Substitutions in a minibinder against a Shimia DUF2218 protein

A phenylalanine on a loop, next to an arginine, is the landmark of this binding site. The target is a DUF2218 domain-containing protein from an unclassified Shimia, possibly just one domain of it, and the binder is a 94-residue minibinder. Every structure here is modeled, so every effect on binding is a prediction, not a measurement.

Target: MTSLSQTTILSPKARGYVTQLTQHFGHKIRVEHVESESECTAVFHFSAGTAHVRADEKSLTLSARAATVGQLRQVEDIIGAHLERFAFREDLRVVWSEENSIE

Starting binder: NPPKKLHEIKFGKVIIEFEAESKAAEDFVADILQDMIANLDGDASLDQMKKVFLDFVKKNEGKLSKDQKEAADQLLELIKNSPELREEIRKAAQ

Computed backbone of the complex, before any changes:
């Protein structure tokens, strides 16, 4: 069983935030990062679960996945707090939408 | 040629103030801070902060105006002279 949550944030700096998150966590955990002309994606492998991040020119989508709701909150807190710190110019707040468990 | 004006960036509990001619210089100061918190840890020393700072400025050197370079110099002096700013950098990089 997998708990999942998601959020989408509008920002013209979205791709930059993915790069910053990747740079920051890439020295600490396993991170998979892919760049293309229209978007970039990264997967962050925290001990509690995974965060998937996707950005294009105008938006950033964060998805958190974990085996339990408690672990899901941990992933949300780690990736969301770091994004808010990096986004100090935008006064950005991450608010997660709760989704049902996936088989 | 445009007159310098005061710019402010809120960073944690600290307000970073510096003089610059353009928004581009303000943006570059913010870019330096973002690079620093991405590439430092929560226990970063002043020497580590200076190294990351200077590496980023050098990486961008060919693209920088005089105004951007002068704003960056002001930020470096603030980092060197403000224990409070250094602590906010450490918190953000944690």
């Amino acid at each position: 069983m997998t708990s999942l949550s998601q959020t989408t944030i509008l920002s013209p700096k979205a791709r930059g935030y993915v790069t910053q998150l990747t740079q920051h966590f890439g020295h600490k955990i396993r991170v998979e990062h892919v760049e293309s002309e229209s978007e970039c994606t990264a997967v962050f492998h925290f001990s509690a679960g995974t965060a998937h991040v996707r950005a294009d020119e105008k938006s950033l989508t964060l998805s958190a996945r974990a085996a339990t709701v408690g672990q899901l909150r941990q992933v949300e807190d780690i990736i969301g707090a770091h994004l808010e710190r990096f986004a100090f110019r935008e006064d950005l707040r991450v608010v997660w939408s709760e989704e049902n468990s996936i088989e | 040629n445009p007159p310098k004006k005061l710019h402010e960036i809120k960073f944690g509990k600290v307000i970073i103030e510096f003089e610059a001619e353009s928004k581009a210089a303000e943006d570059f100061v913010a870019d330096i801070l973002q690079d620093m918190i991405a590439n430092l840890d929560g226990d970063a020393s002043l020497d580590q902060m200076k190294k990351v700072f200077l590496d980023f400025v050098k990486k961008n050197e060919g693209k920088l105006s005089k105004d951007q370079k002068e704003a960056a110099d002001q930020l470096l002096e603030l980092i060197k002279n403000s224990p409070e700013l250094r602590e906010e950098i450490r918190k953000a990089a944690q």

That phenylalanine is target F88. The binder surrounds it with I9 and F11 from strand 1 and A30, L33 and Q34 from helix 1. Further along, I37 and A38 meet target H24, while binder D27 and D41 form salt bridges with target R89 and K28. Each mutant is compared with the parent, the best design so far. All substitutions are in the binder.

Mutant 1. Q34→F, A38→L and D41→P are predicted to destabilize the complex severely. In the parent, Q34 lies against target Q20 and F88 and hydrogen-bonds to the backbone of F86, while A38 sits by target Q20 and H24. Phenylalanine cannot make that side-chain bond, leucine needs more room, and proline in the loop removes the charge that pairs with target K28. The mutant has no reliable bound model, so the blame cannot be divided.

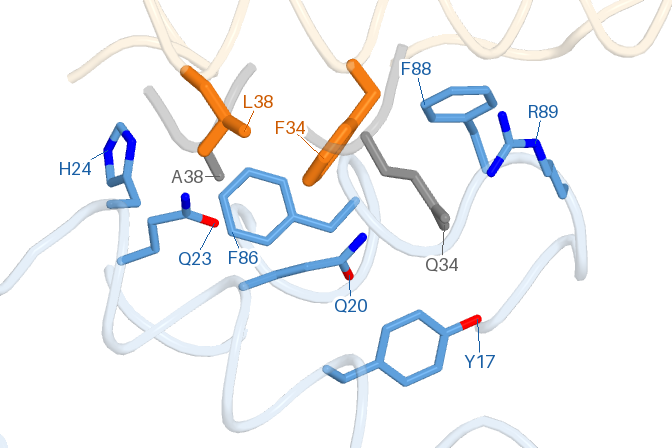
Q34→F and A38→L near target Q20, H24, F86 and F88, with old side chains gray, new ones orange and target residues blue. In every panel, a dashed line is a polar contact in that particular model; the discussion ignores those that don't recur across predictions.

Mutant 2. With A30→I and Q34→N, computed binding goes down sharply. A30 tucks against target F88 and R89, where a branched isoleucine may not fit. Asparagine keeps the amide of Q34 but is a carbon shorter and may fall short of the target F86 backbone. The binder's placement becomes uncertain, so both explanations are inferences.

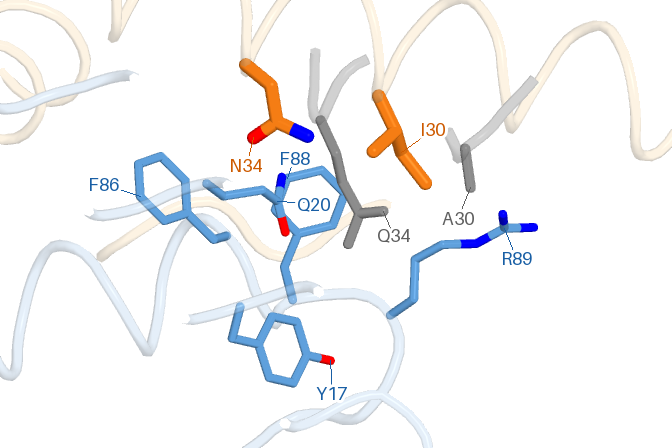
Q34→N and A30→I beside target Q20, F86, F88 and R89.

Mutant 3. I37→R with A92→I is expected to reduce affinity greatly, and no dependable complex emerges. I37 rests on target F86 and makes a backbone hydrogen bond to H24. Arginine would bring positive charge to that aromatic surface, close to target R85, which A92 on helix 4 only grazes in the parent.

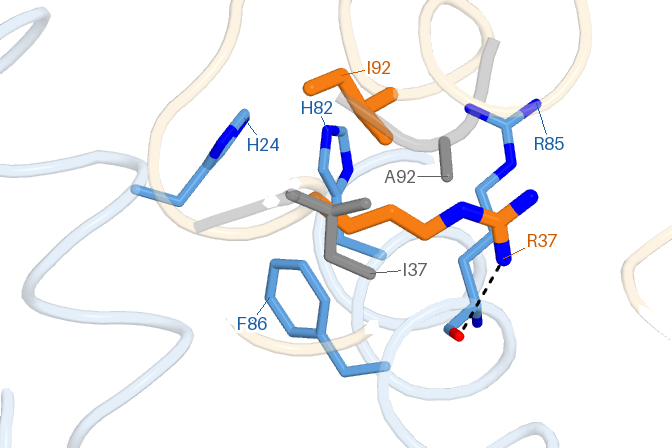
I37→R and A92→I with target H24, H82, R85 and F86.

Mutant 4. A30→Q and I37→L lower computed binding by a wide margin. Leucine preserves the hydrophobic character of I37 against target F86, though with different branching. Glutamine is much longer than the alanine beside target F88 and R89. Crowding there is plausible, but without a trustworthy model neither substitution can be singled out.

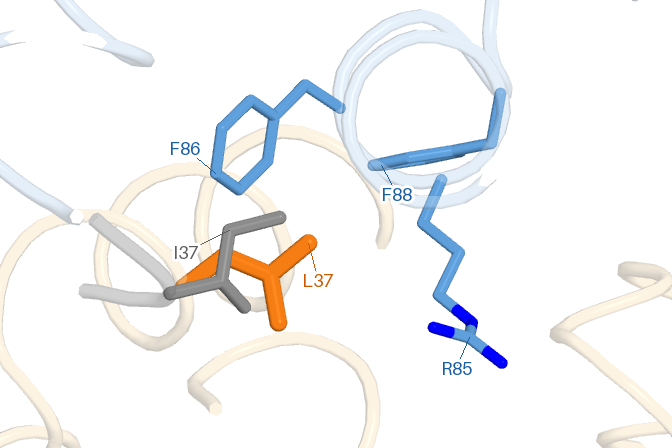
I37→L next to target R85, F86 and F88.

Mutant 5. L33→P, Q34→R and A38→M are predicted to destabilize the complex heavily. Proline replaces a leucine that touches target F88, and it probably distorts helix 1, since it cannot donate a backbone hydrogen bond. Arginine and methionine add length where Q34 and A38 already meet target Q20. No convincing bound arrangement remains.

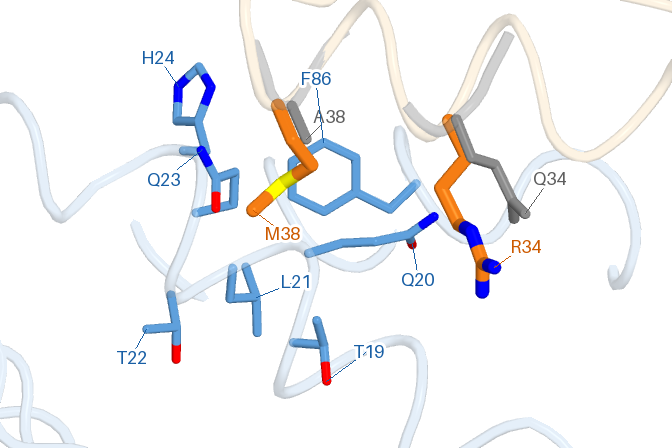
Q34→R and A38→M, overlaid on the parent's pose, near target Q20, Q23, H24 and F86.

Mutant 6. A38→H with L40→T is expected to reduce affinity. H38 still touches target Q20 but loses the backbone-to-backbone hydrogen bond with H24, and loop residue T40 gives up leucine's faint contact with H24. The D27 salt bridge and the hydrogen bonds of Q34 and I37 also disappear. Binder E88 now pairs with target R85, but binder K91 brings a like charge against it. Such scattered changes suggest that the larger residue at 38 shifts the whole binder.

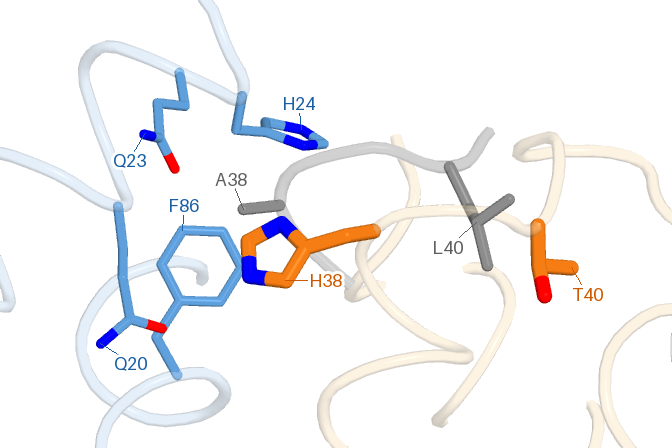
A38→H and L40→T with target Q20, Q23, H24 and F86.

Mutant 7. For L33→F, A92→Q and A93→Q, computed binding drops steeply. An aromatic ring might seem a good partner for target F88, but it has to fit the space that L33 occupies. The alanines of helix 4 only brush the target, A92 at R85 and A93 at H24 and K28. The modeled complex is too uncertain to show whether the glutamines interfere.

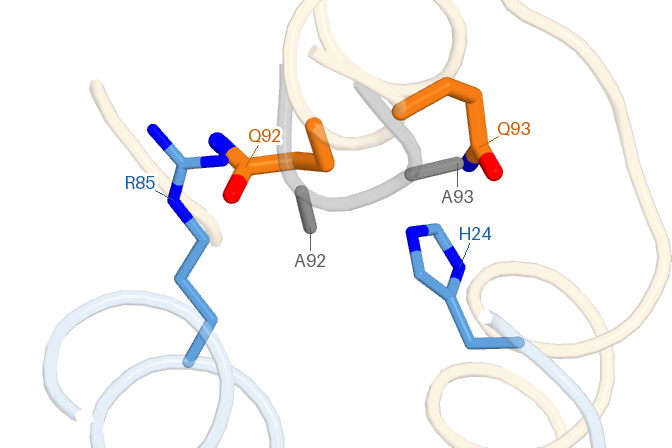
A92→Q and A93→Q near target H24 and R85.

Mutant 8. L33→F with Q94→L is expected to reduce affinity substantially, leaving no credible docking. The terminal Q94 hydrogen-bonds to target H82 and R85 through its backbone, which leucine could in principle also do. That casts some suspicion on the bulkier ring beside target F88, although L33→F is not tested alone.

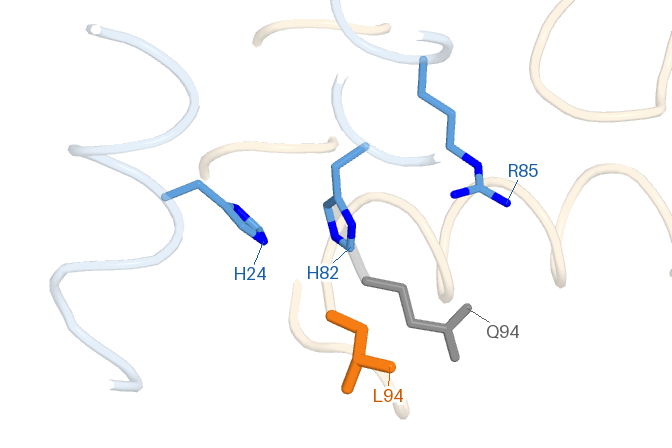
Q94→L with target H24, H82 and R85.

Mutant 9. F11→V and A38→Y are predicted to destabilize the complex strongly. Valine probably cannot reach from strand 1 to target F88 as F11 does. Tyrosine adds a large ring where the binder's backbone comes close enough to bond with that of target H24. Either could explain why the binder finds no clear position.

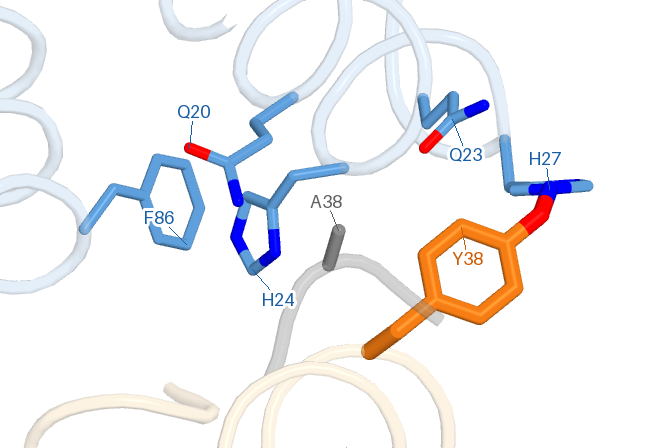
A38→Y among target Q20, Q23, H24, H27 and F86.

Mutant 10. With D35→N and N39→T, both on helix 1, computed binding goes up. N39 only skims target Q23 and H27, whereas T39 hydrogen-bonds to Q23. Position 35 loses its charge and trades a light touch on target Q20 for one on Q23, and Q94 gains a backbone hydrogen bond to target H24. A short hydroxyl side chain seems well matched to the Q23 amide, though the two substitutions share the credit. This mutant becomes the parent.

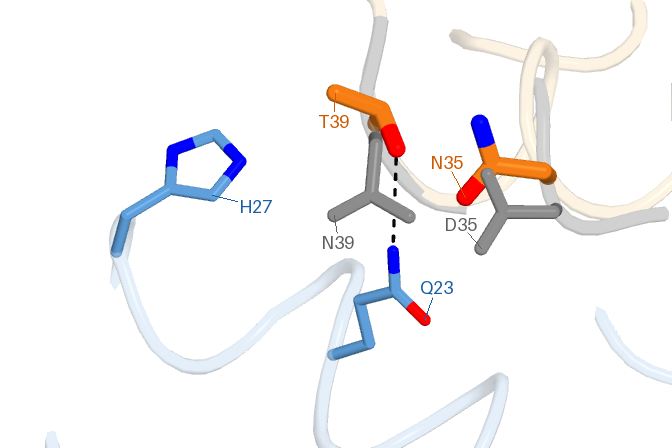
N39→T and D35→N beside target Q23 and H27.

Mutant 11. Q34→S and A93→Q are expected to reduce affinity markedly. Serine is probably too short to reproduce the contacts of Q34 with target Q20, F86 and F88. In this parent, A93 makes a backbone hydrogen bond to target H24, a close approach that glutamine might obstruct. No reliable model is available to separate these effects.

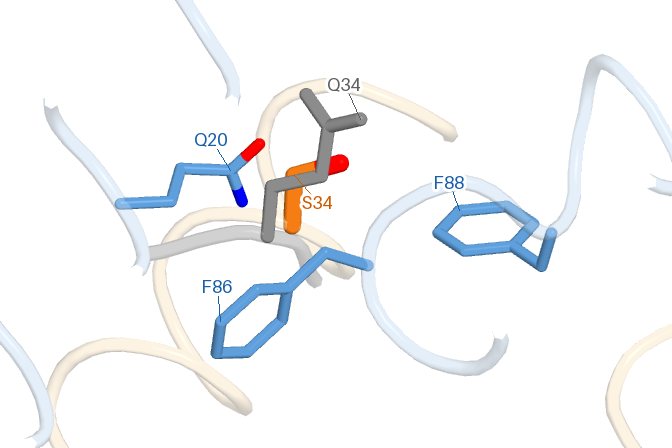
Q34→S with target Q20, F86 and F88.

Mutant 12. K5→E, E19→I and A92→M are predicted to stabilize the complex. Like alanine, M92 lies against target R85, but its flexible nonpolar chain also reaches F88. Positions 5 and 19, on strands 1 and 2, make no lasting target contact before or after, so any contribution is probably indirect, perhaps through the fold. The gain comes even though Q34 loses touch with target Q20 and Q94 with target H24. All three substitutions are carried forward.

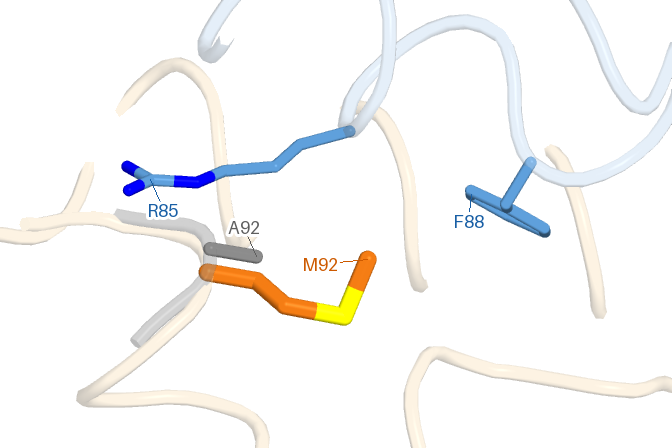
A92→M next to target R85 and F88.

Mutant 13. I37→M with L76→F sends computed binding far down, and the docking becomes unreliable. I37 now touches both target F86 and F88, a surface that should suit methionine chemically. L76, on helix 3, has no stable contact with the target, so a larger ring there might disturb the binder's own packing. The contacts do not settle the cause.

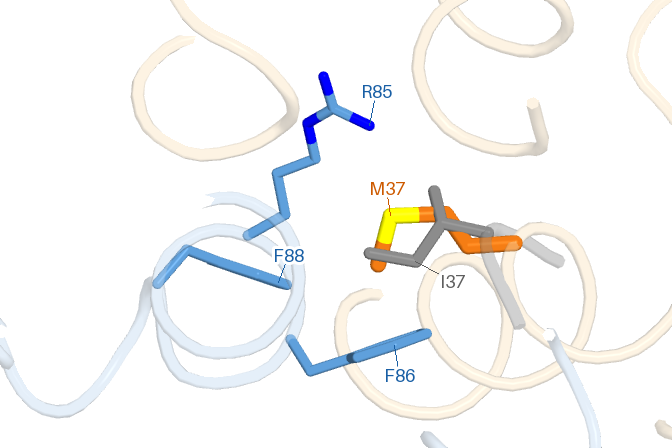
I37→M near target R85, F86 and F88.

Mutant 14. K23→R, E26→D and L33→V, all on helix 1, are predicted to destabilize the complex considerably. Each looks conservative. Yet arginine keeps the like charge that binder K23 holds near target R89, aspartate shortens the acid that forms a salt bridge with R89, and valine offers target F88 less surface than leucine. With no well-defined complex, lost reach is only a possible explanation.

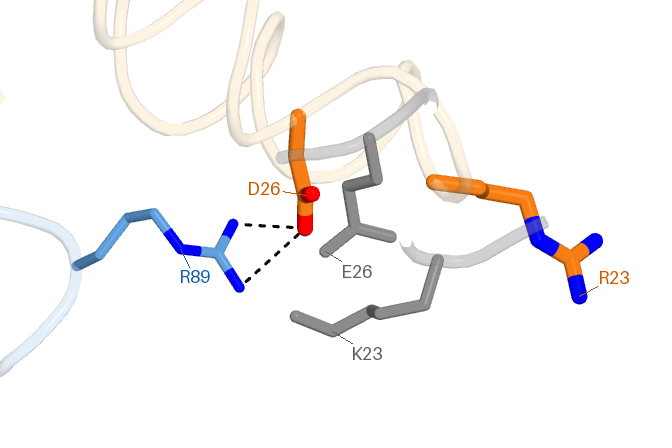
E26→D and K23→R beside target R89.

Mutant 15. Q34→G with I37→M is expected to enhance affinity. Glycine gives up the hydrogen bond to the target F86 backbone and only grazes Q20, F86 and F88. M37 keeps isoleucine's contacts with target H24, F86 and F88 and extends to R85, while M92 slips off F88. I37→M also appears in mutant 13, so its context matters: removing the side chain one helical turn away may make room for it, or L76→F may have caused the earlier loss. The pair joins the parent.

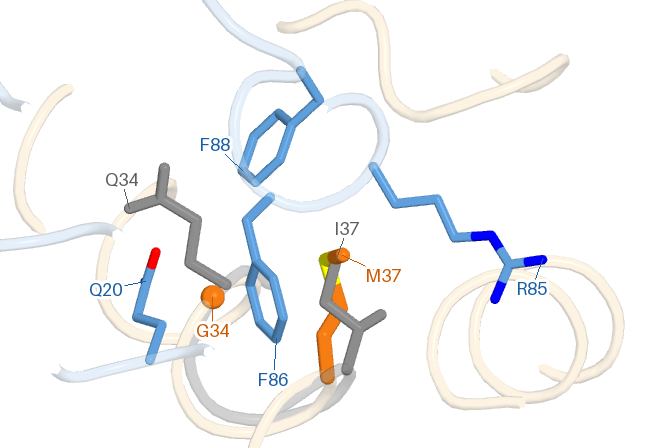
I37→M and Q34→G with target Q20, R85, F86 and F88.

Mutant 16. With D27→S, A38→H and T39→L, computed binding falls dramatically. Serine cannot keep the salt bridge to target R89, and leucine lacks the hydroxyl for bonding to target Q23. Histidine must fit where A38 now nestles against target Q23 and F86, next to the backbone of H24. The binder no longer has a dependable placement.

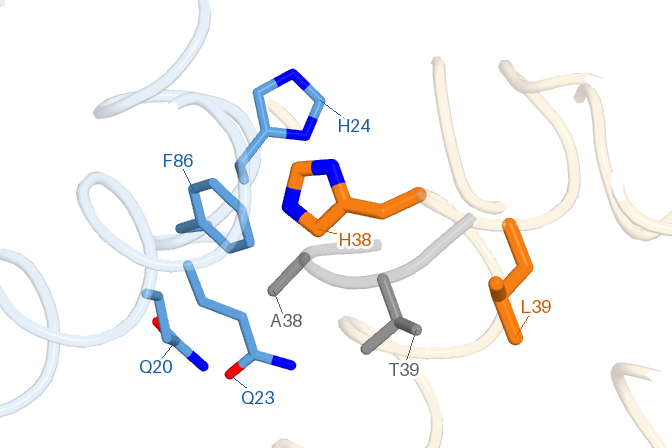
A38→H and T39→L, superimposed on the parent's pose, near target Q20, Q23, H24 and F86.

Mutant 17. T39→Y and D41→H are expected to reduce affinity severely. Tyrosine has a hydroxyl, but holds it much farther out than the threonine that bonds to target Q23. Histidine lacks the negative charge with which D41 engages target K28. Both polar links are probably lost, though the model is too uncertain to confirm it.

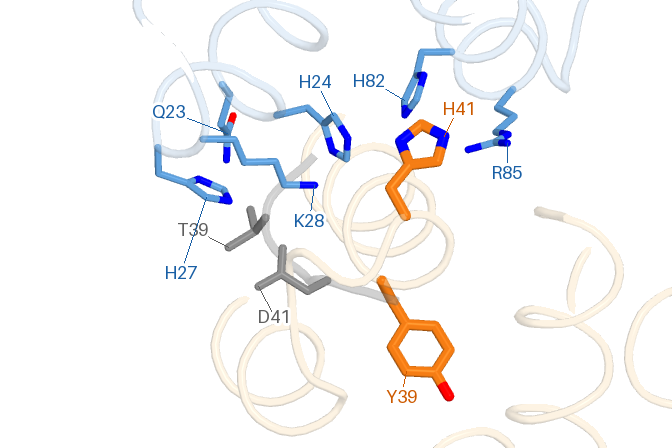
D41→H and T39→Y, placed on the parent's pose, with target Q23, H24, H27 and K28.

Mutant 18. A30→E with P83→E is predicted to destabilize the complex greatly. E30 still touches target F88 and R89 and adds salt bridges to target K13 and R89, while position 83 on helix 4 stays clear of the target. Binder K13 pairs with target D91, and binder I16 meets target F88 and R89. However, I9 and F11 leave F88, and M37 leaves R85. The new charge pairs apparently cannot repay the lost packing, although replacing the proline may also matter.

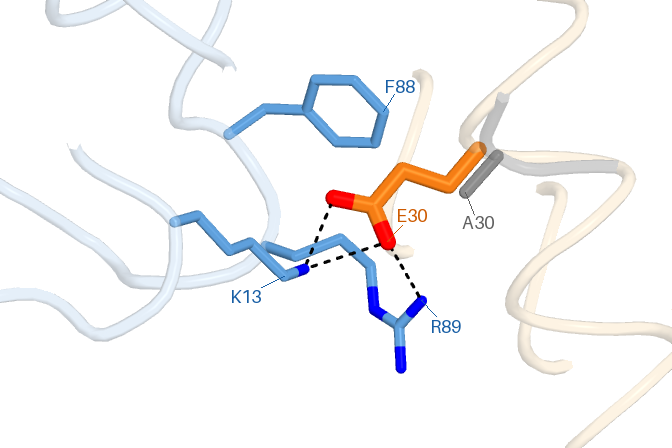
A30→E with target K13, F88 and R89.

The best design is mutant 15, whose predicted binding is far stronger than that of the starting binder and whose interface is modeled with confidence. It carries K5→E, E19→I, Q34→G, D35→N, I37→M, N39→T and A92→M.

Final binder: NPPKELHEIKFGKVIIEFIAESKAAEDFVADILGNMMATLDGDASLDQMKKVFLDFVKKNEGKLSKDQKEAADQLLELIKNSPELREEIRKMAQ

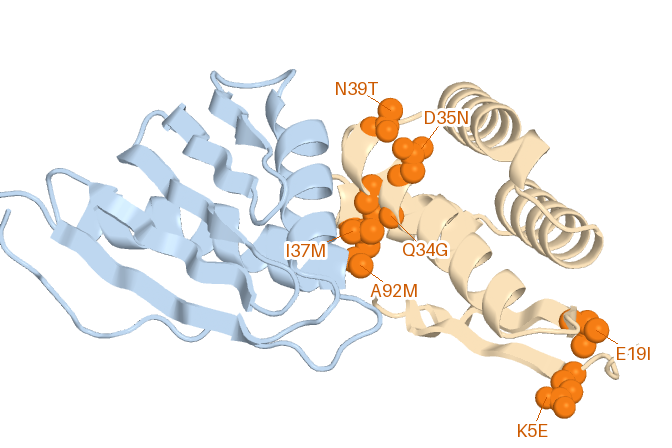
The final complex, with the target pale blue, the binder pale orange and side chains that differ from the start as orange spheres.

For this target, the predictions favor a close-fitting nonpolar cradle around F88, built from binder I9, F11, A30, L33 and M37. Flexible methionines suit target R85 and its neighbors, with M37 accompanied by glycine at 34 and M92 reaching in from helix 4. Alanine is favored at 38, where the binder's backbone bonds to that of target H24. Around this center, the models prefer short, neutral polar residues at 35 and 39, both bonded to target Q23 in the final design. They also favor acids at 26 and 27 for target R89 and at 41 for target K28, with the backbone of Q94 meeting target H82 and R85.

The predictions argue against larger side chains at 30, 38 and 93, replacing L33, proline within helix 1, and removing those acids. Every mutant also carries other substitutions, so these warnings are strongest where the pattern repeats, as at 30, 33 and 38. Extra salt bridges appear to be a poor trade for the packing around target F88.